Binder changes against an aryl-sulfate sulfotransferase

The target is aryl-sulfate sulfotransferase from Undibacter mobilis.

Target sequence: MNSAITKRSVLINGHKTSISLEDMFWHALKDIAAVQRVSATALLVQINQTRGATNLSSAVRQFVMAYYINLVSDLRKSLTPGARAA

Starting binder: MESIIDEFKKKLREFIKYVENSEEAEDREDFAQLLLLIFLKYVVAAPERKLEKALEFAFDIRDNPDTYSPEQLKEVAEKFIEFLDELE

Folding the sequences together gives this model.
């Protein structure tokens, strides 16, 4: 039993699609959706529109990772005000 | 309300179990990405806790995903749990 990855059925553009994600990535996706005040489904539609050839699960992982990397970058800037001088 | 540090440790323990339950070491990049997410999420959630060491590991993992074996990633998580225990 792999407790870290869960297969989930989601509705994308009227179609049920299967996504296999680690629980941590799934919960992070829901957290991002809540911050942006949209549903997780709406966020999945956005990701699906931009994924190109990447499978949906990989696209979600990339999206979540980029989101948090940007937040860490913003946090680092608030700790080092000189960064804005450039 | 449970602390952010308690959640961080809980997720690190879940990561360790995930690595231990995997029969294939070729998911190295997936393990690295998962551990990276854990570090980034909790550094962002508790910026006042001075988790710079977590950032150092996070960025090293991001930039060098093939450098860490699954066992080394598990060791990083284990050592970080010990570090978090010392914080409070």
């Amino acid at each position: 039993m792999n407790s870290a990855i869960t297969k989930r059925s989601v509705l994308i553009n009227g179609h049920k699609t299967s996504i296999s994600l680690e629980d941590m990535f799934w919960h992070a996706l829901k957290d991002i959706a809540a911050v942006q005040r949209v549903s997780a489904t709406a966020l999945l539609v956005q990701i699906n529109q931009t994924r190109g050839a990447t499978n949906l699960s990989s696209a979600v992982r990339q999206f979540v990772m980029a989101y948090y990397i940007n937040l860490v970058s913003d946090l680092r800037k608030s700790l080092t005000p000189g960064a804005r001088a450039a | 309300m449970e602390s952010i540090i308690d959640e961080f440790k809980k997720k690190l323990r879940e990561f360790i179990k995930y690595v231990e339950n995997s029969e294939e070491a070729e998911d190295r990049e997936d393990f690295a990405q998962l551990l990276l997410l854990i570090f980034l999420k909790y550094v962002v959630a508790a910026p006042e806790r001075k988790l710079e060491k977590a950032l150092e590991f996070a960025f090293d993992i991001r930039d060098n995903p093939d450098t860490y074996s699954p066992e080394q990633l598990k060791e990083v998580a284990e050592k970080f749990i010990e570090f978090l225990d010392e914080l409070e």

Nothing here is measured: every structure and every effect on binding is a computed prediction.

1. With p.Tyr18His + p.Leu34Val + p.Lys41Arg, the binder is predicted to bind the target more avidly, and it becomes the current lead. In its first helix, His18 keeps tyrosine's contact with target Ala4 and adds a hydrogen bond to the backbone of target Ser3. In its second, Val34 trades target Phe25 for Glu22. Arg41 retains lysine's salt bridge to target Asp31 and also lies against target Met24, Ala28 and Tyr68. Arginine plausibly supplies both charge and packing surface, though the credit cannot be divided.

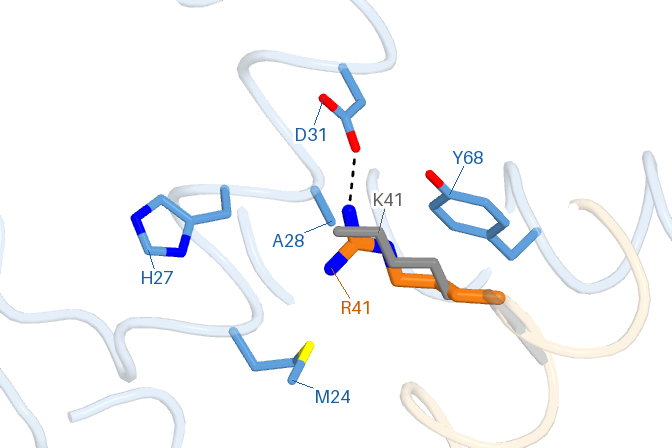
The p.Lys41Arg change beside target Met24, Ala28, Asp31 and Tyr68, with the old side chain gray, the new one orange and target residues blue. Here and below, any dashes link polar atoms that lie close in one sampled model; some don't hold up in repeat predictions, and the text doesn't count them.

2. In terms of predicted binding, p.Lys11Arg + p.Leu40Gln + p.Glu48Phe makes the binder far inferior to the current lead. No reliable complex emerges. In the lead, Lys11 rests on target Met24, loop residue Glu48 grazes target Leu79, and Leu40 sits against target Tyr68 and Val72. Putting a polar amide on that hydrophobic patch is a plausible cause.

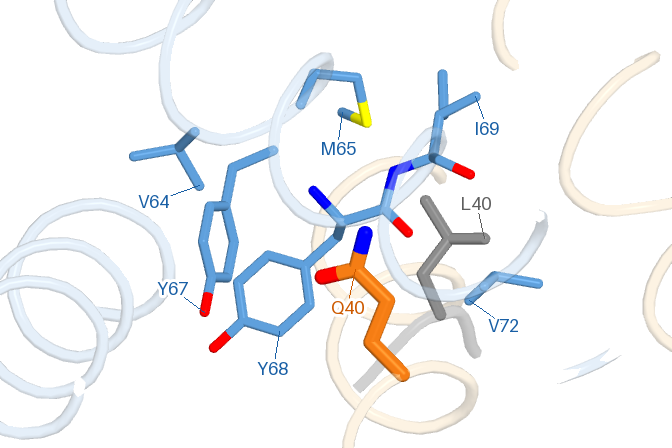
The p.Leu40Gln change, overlaid on the lead's pose, near target Tyr68 and Val72.

3. With p.Gln33Glu + p.Arg41Phe, the binder ranks far below the current lead in predicted binding, and its placement becomes uncertain. Glutamate brings a charge where Gln33 meets target Phe25, while phenylalanine cannot continue Arg41's salt bridge to target Asp31. Either could be costly.

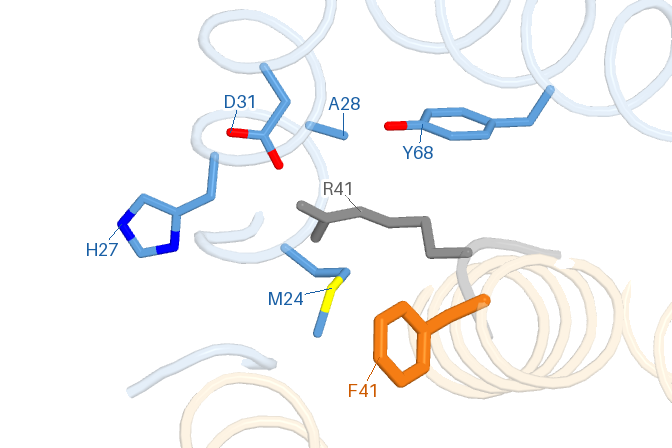
The p.Arg41Phe change, overlaid on the lead's pose, near target Asp31 and Tyr68.

4. Carrying p.Val44His + p.Leu51Met, the binder is predicted to bind much less readily, with no dependable pose. Val44 nestles against target Tyr68, Leu71 and Leu75, a nonpolar site that may reject a larger, polar ring. Leu51, in the third helix, only brushes target Leu79 and seems the lesser suspect.

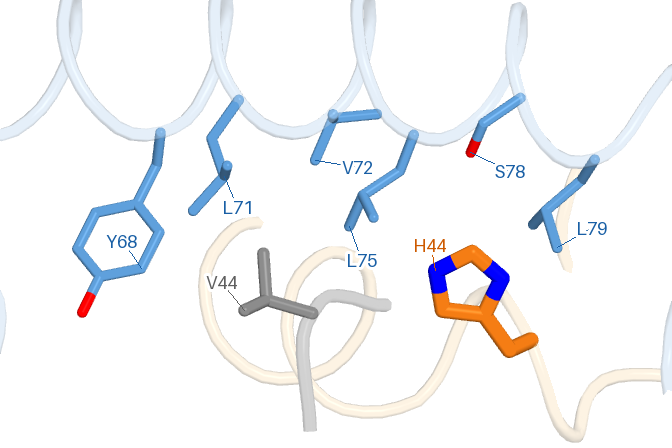
The p.Val44His change, overlaid on the lead's pose, near target Tyr68, Leu71 and Leu75.

5. Judged against the current lead, the p.Asp30Ala + p.Val34Leu + p.Leu36Ala + p.Phe59Trp variant's predicted hold is looser. Ala30 removes a like charge near target Glu22, Leu34 regains target Phe25, and Trp59 reaches target Ile69. However, Ala36 scarcely reaches target Met65, which leucine covered, and His18 loses target Ala4. These losses may outweigh the apparent gains.

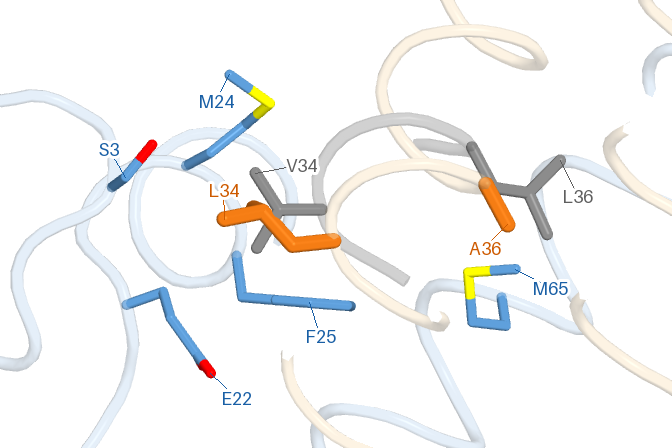
The p.Val34Leu + p.Leu36Ala changes near target Glu22, Met24, Phe25 and Met65.

6. With p.Glu14Gln + p.Gln33Ser + p.Leu36Phe + p.Arg41Ile, the binder is expected to bind far less avidly. The model cannot place it reliably. In the lead, Glu14 hydrogen-bonds to target Asn2, and Gln33 and Leu36 meet target Phe25 and Met65, respectively. Isoleucine, like phenylalanine in step 3, cannot pair with target Asp31, which suggests that position 41 needs its positive charge.

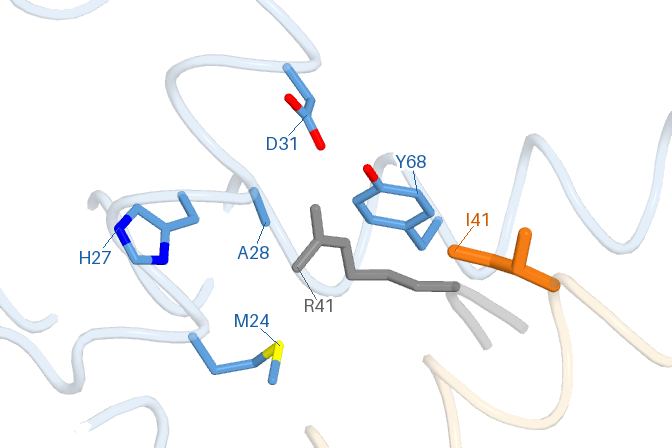
The p.Arg41Ile change, overlaid on the lead's pose, near target Asp31 and Tyr68.

7. For modelled binding, p.Leu37Ala + p.Pro47His + p.Glu48Leu leaves the binder far inferior to the current lead. No trustworthy pose remains. Loop residues 47 and 48 contribute little direct contact, whereas Leu37 sits among target Met24, Phe25, Val64 and Tyr68. Alanine would probably leave a cavity there, although losing proline could also disturb the loop.

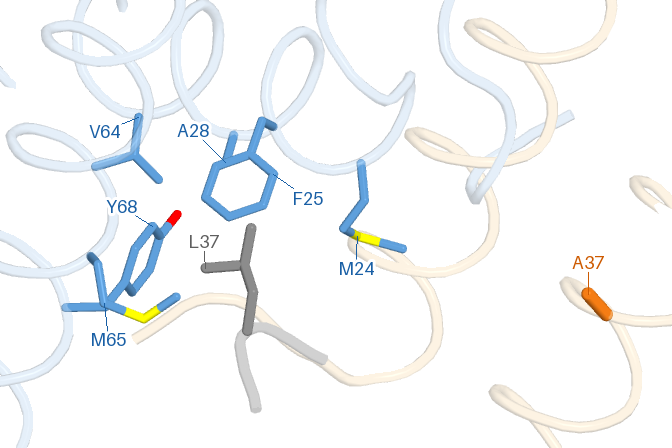
The p.Leu37Ala change, overlaid on the lead's pose, near target Met24, Phe25, Val64 and Tyr68.

8. With p.Phe15Trp + p.Leu40Arg, the binder is computed to rank far below the current lead, without a settled position on the target. Phe15 only skims target Ser3, though a larger ring could crowd the binder itself. Arginine replaces the leucine against target Tyr68 and Val72, and burying a charge there would be expensive, consistent with step 2.

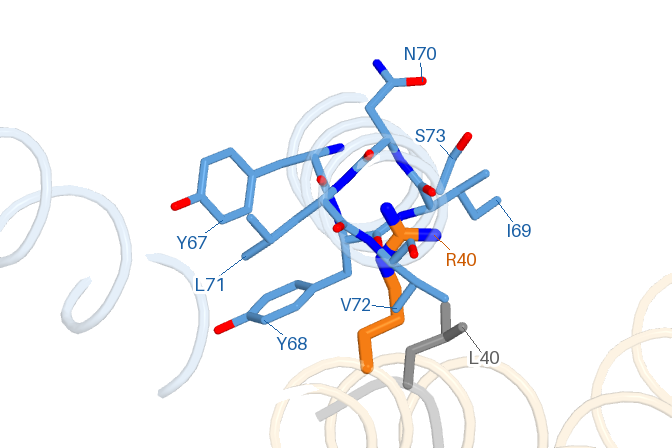
The p.Leu40Arg change, overlaid on the lead's pose, near target Tyr68, Ile69 and Val72.

9. Given p.Lys11Tyr + p.Glu48Pro + p.Leu55Ile, the binder is expected to bind more readily, and all three changes carry forward. Tyr11 keeps lysine's contact with target Met24, Ile55 keeps leucine's with target Arg76, and Pro48 has no lasting contact. Gln33 shifts from target Phe25 to Met65, while Phe59 and Arg62 settle against target Val72 and Ile69, respectively. An aromatic ring may suit methionine better, and proline may stiffen the loop.

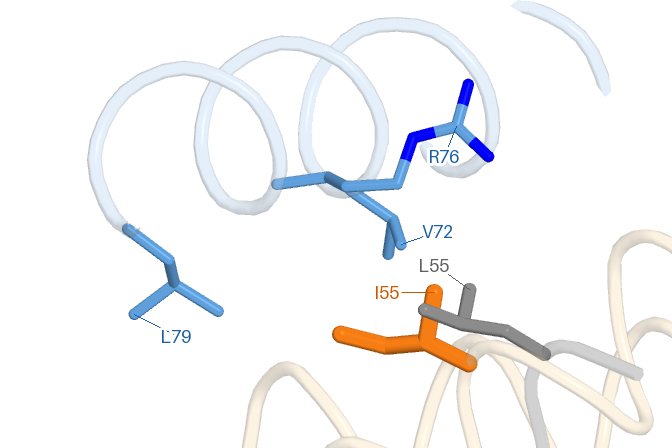
The p.Leu55Ile change near target Val72, Arg76 and Leu79.

10. Against the current lead, the p.Glu14Asp + p.Asp66Thr variant's modelled hold is firmer, and it takes over. The shorter Asp14 gives up glutamate's hydrogen bond to the backbone of target Asn2 and only grazes target Met1 and Ser3. Loop position 66 stays clear of the target. The contacts do not explain the gain, but that hydrogen bond appears dispensable.

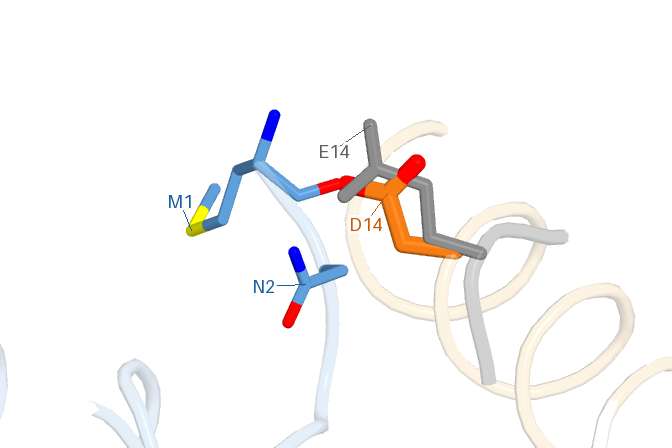
The p.Glu14Asp change near target Met1 and Asn2.

11. With p.Leu37Ile + p.Leu40Lys + p.Arg41Lys, the binder is predicted to bind much less avidly. No credible complex forms. Lys41 already pairs with target Asp31 in the starting design, so suspicion falls mainly on the others. Lys40 brings charge to where leucine meets target Tyr68, Ile69 and Val72, and isoleucine's branching near the backbone may fit poorly in Leu37's hydrophobic site.

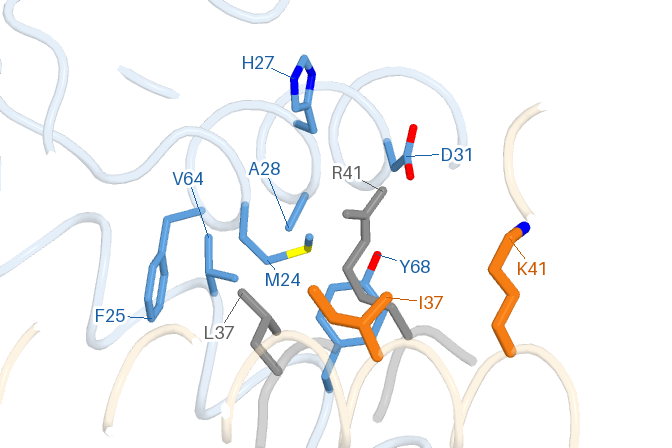
The p.Arg41Lys + p.Leu37Ile changes, overlaid on the lead's pose, near target Met24, Phe25, Asp31 and Tyr68.

12. As a binder, the p.Ser3Glu + p.Asp27Arg + p.Val43Ile + p.Glu52Arg variant is predicted to be superior to the current lead, which it replaces. Positions 3 and 27 make no persistent contact before or after. Ile43 keeps valine's contact with target Val72 using a larger side chain. Arg52 newly reaches target Leu79, Leu51 closes on the same residue, and Ile55 gains target Val72. Fuller coverage of this target helix is a reasonable explanation.

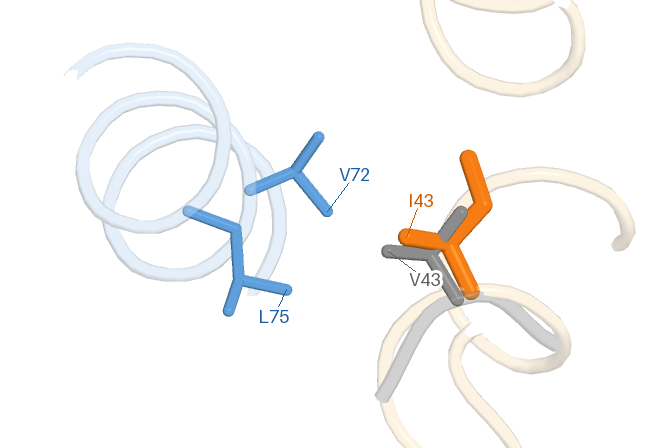
The p.Val43Ile change near target Val72 and Leu75.

13. With p.Phe57Val + p.Pro65Ile, the binder ranks below the current lead in modelled binding. Neither position engages the target, before or after. Elsewhere, Arg27 and Gln33 gain target Ile5 and Phe25, respectively, but Asp30 approaches the like charge of target Glu22 and Arg41 loses target His27. The effect is probably indirect, perhaps through altered packing in the binder's third helix or a looser loop.

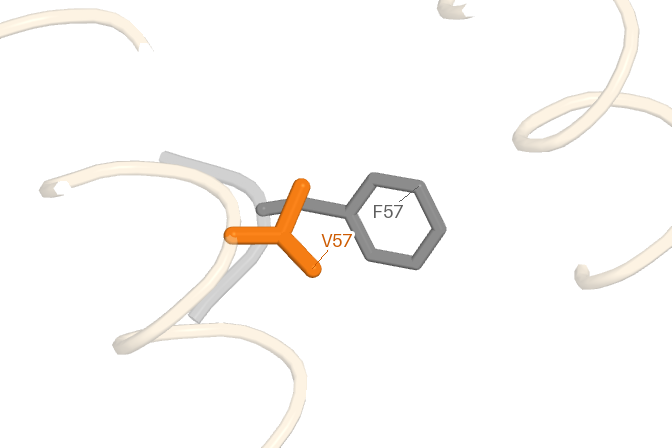
The p.Phe57Val change, with no target residue near enough to draw.

14. Bearing p.Glu24Asp + p.Leu40Met + p.Phe83Leu, the binder is predicted to bind far less readily. Met40 keeps leucine's partners, target Tyr68, Ile69 and Val72, and adds target Met65. Yet His18 loses target Ala4, and Arg52 loses target Leu79. Positions 24 and 83 lie outside the interface, so a disturbed binder fold may share the blame with the more flexible methionine.

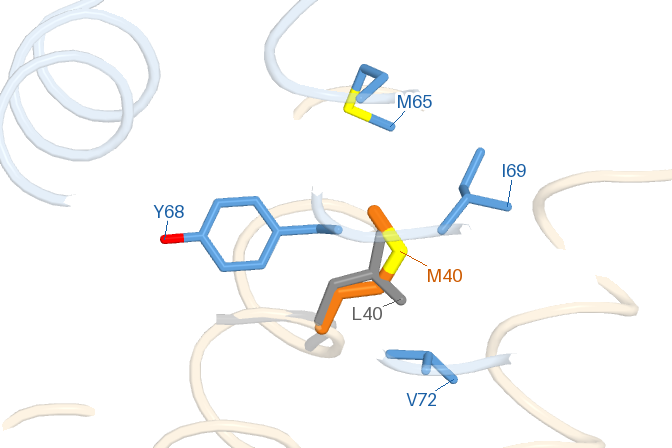
The p.Leu40Met change near target Met65, Tyr68, Ile69 and Val72.

15. Compared with the current lead, the p.Glu29Lys + p.Ile61Tyr variant's computed hold is much looser, and its pose is unresolved. Neither original residue has a stable target contact, so the interface offers no explanation. Charge reversal in the second helix or extra bulk in the third might upset the binder's own structure.

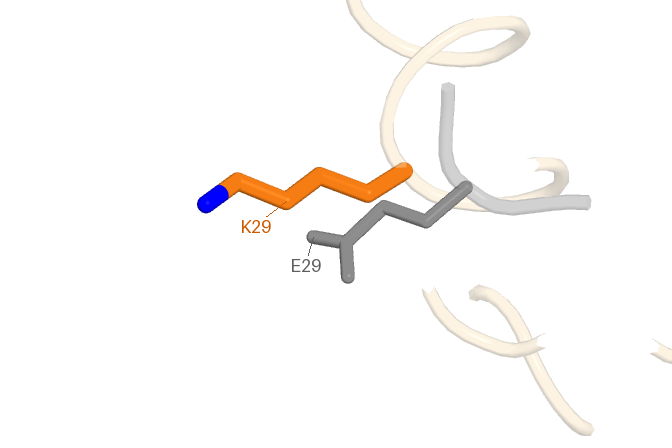
The p.Glu29Lys change, with no target residue near enough to draw.

16. With p.Glu2Met + p.Leu40Met + p.Leu51Val, the binder is predicted to bind less avidly. Position 2 remains away from the target. Met40 again adds target Met65, and Leu37 gains target Ala28 and Met65. However, the shorter Val51 nearly lets go of target Leu79, and Ile55 loses target Val72. Extra contacts around the second helix apparently fail to compensate for a receding third helix.

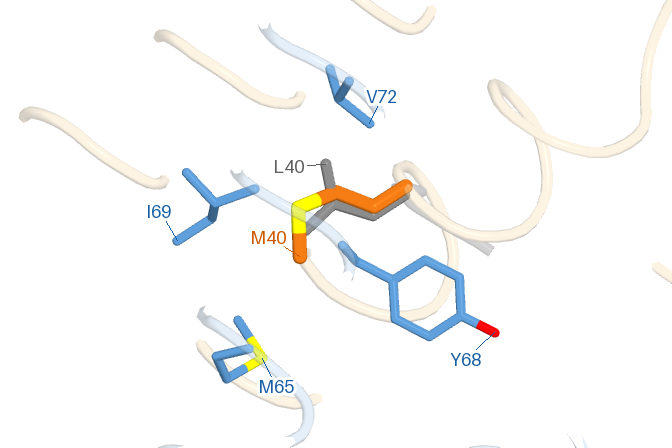
The p.Leu40Met change among target Met65, Tyr68, Ile69 and Val72.

17. In terms of computed binding, p.Ala25Pro + p.Val34Asn + p.Leu40Met makes the binder far inferior to the current lead. Pro25, in a loop, stays off the target like the alanine it replaces. Polar Asn34 gives up valine's contact with target Glu22 and merely skims target Met24 and Phe25. Met40 again reaches target Met65, but Tyr11 loses target Met1 and Met24, and His18 loses target Ala4. This loosening of the first helix may explain the decline.

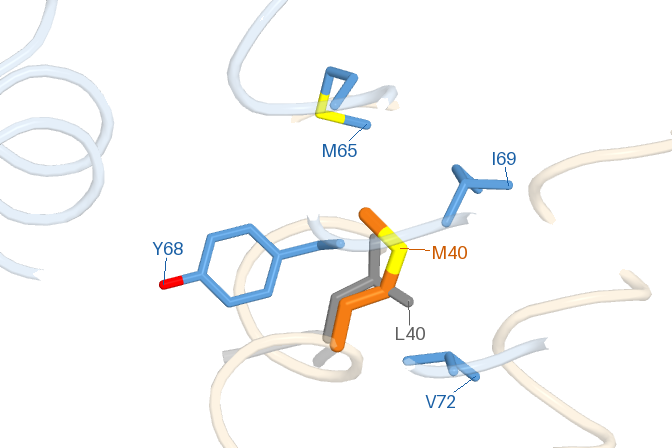
The p.Leu40Met change beside target Met65, Tyr68, Ile69 and Val72.

18. With p.Asp14Met + p.Gln33Met + p.Val44Leu + p.Arg62Phe, the binder is expected to rank far below the current lead. Met14 loses aspartate's faint contacts, Met33 moves from target Met65 to Phe25 and Arg61, and Phe62 keeps target Ile69. Leu44 adds target Val72 to valine's Tyr68 and Leu71. Meanwhile Tyr11, Leu40 and Arg41 lose target Met1, Ile69 and His27, respectively, and Asp30 nears target Glu22. As in step 4, extra bulk at position 44 may be unwelcome.

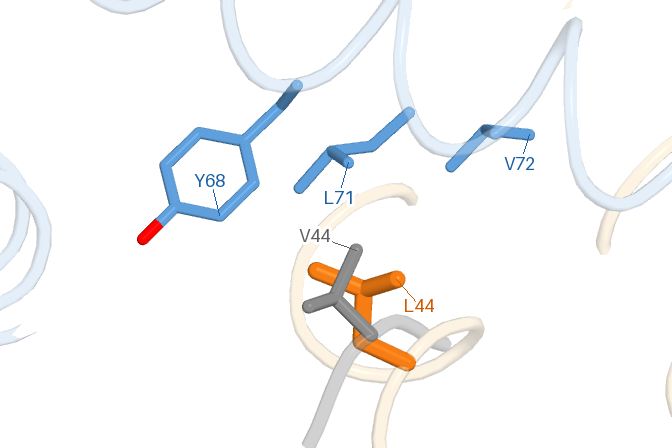
The p.Val44Leu change near target Tyr68, Leu71 and Val72.

The best design overall comes from step 12 and combines the changes of steps 1, 9, 10 and 12. It is predicted to bind far better than the starting binder, with a confidently modelled interface.

Final binder: MEEIIDEFKKYLRDFIKHVENSEEAERREDFAQVLLLIFLRYIVAAPPRKLRKAIEFAFDIRDNPTTYSPEQLKEVAEKFIEFLDELE

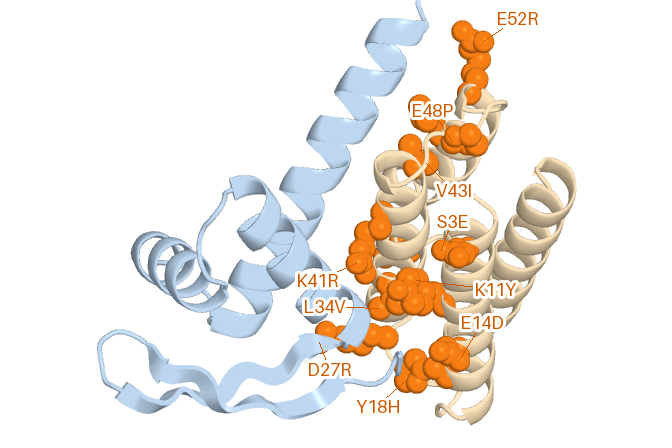
The final complex, with the target pale blue, the binder pale orange and side chains that differ from the start as orange spheres.

The predictions favor a hydrophobic center on the binder's second helix: Leu37 among target Met24, Phe25, Val64 and Tyr68, and Leu40 against target Tyr68, Ile69 and Val72. Around these, they favor Leu36 at target Met65, Ile43 at target Val72, a compact Val44 at target Tyr68 and Leu71, and a small nonpolar Val34. Position 41 calls for a positive charge facing target Asp31, preferably arginine, which also offers packing surface.

On the flanks, the predictions favor Tyr11 and His18 against the target's N-terminal residues and Met24, and Leu51, Arg52, Ile55, Phe59 and Arg62 along the target helix from Ile69 to Leu79.

They disfavor polar or charged residues at binder position 40, and methionine there never improves a design despite its wider reach. They also disfavor uncharged residues at 41, trimming 36, 37 or 51, enlarging 44, and disturbing positions such as 57 and 61 that may support the fold. Because every change comes with others, these preferences are inferences from combinations.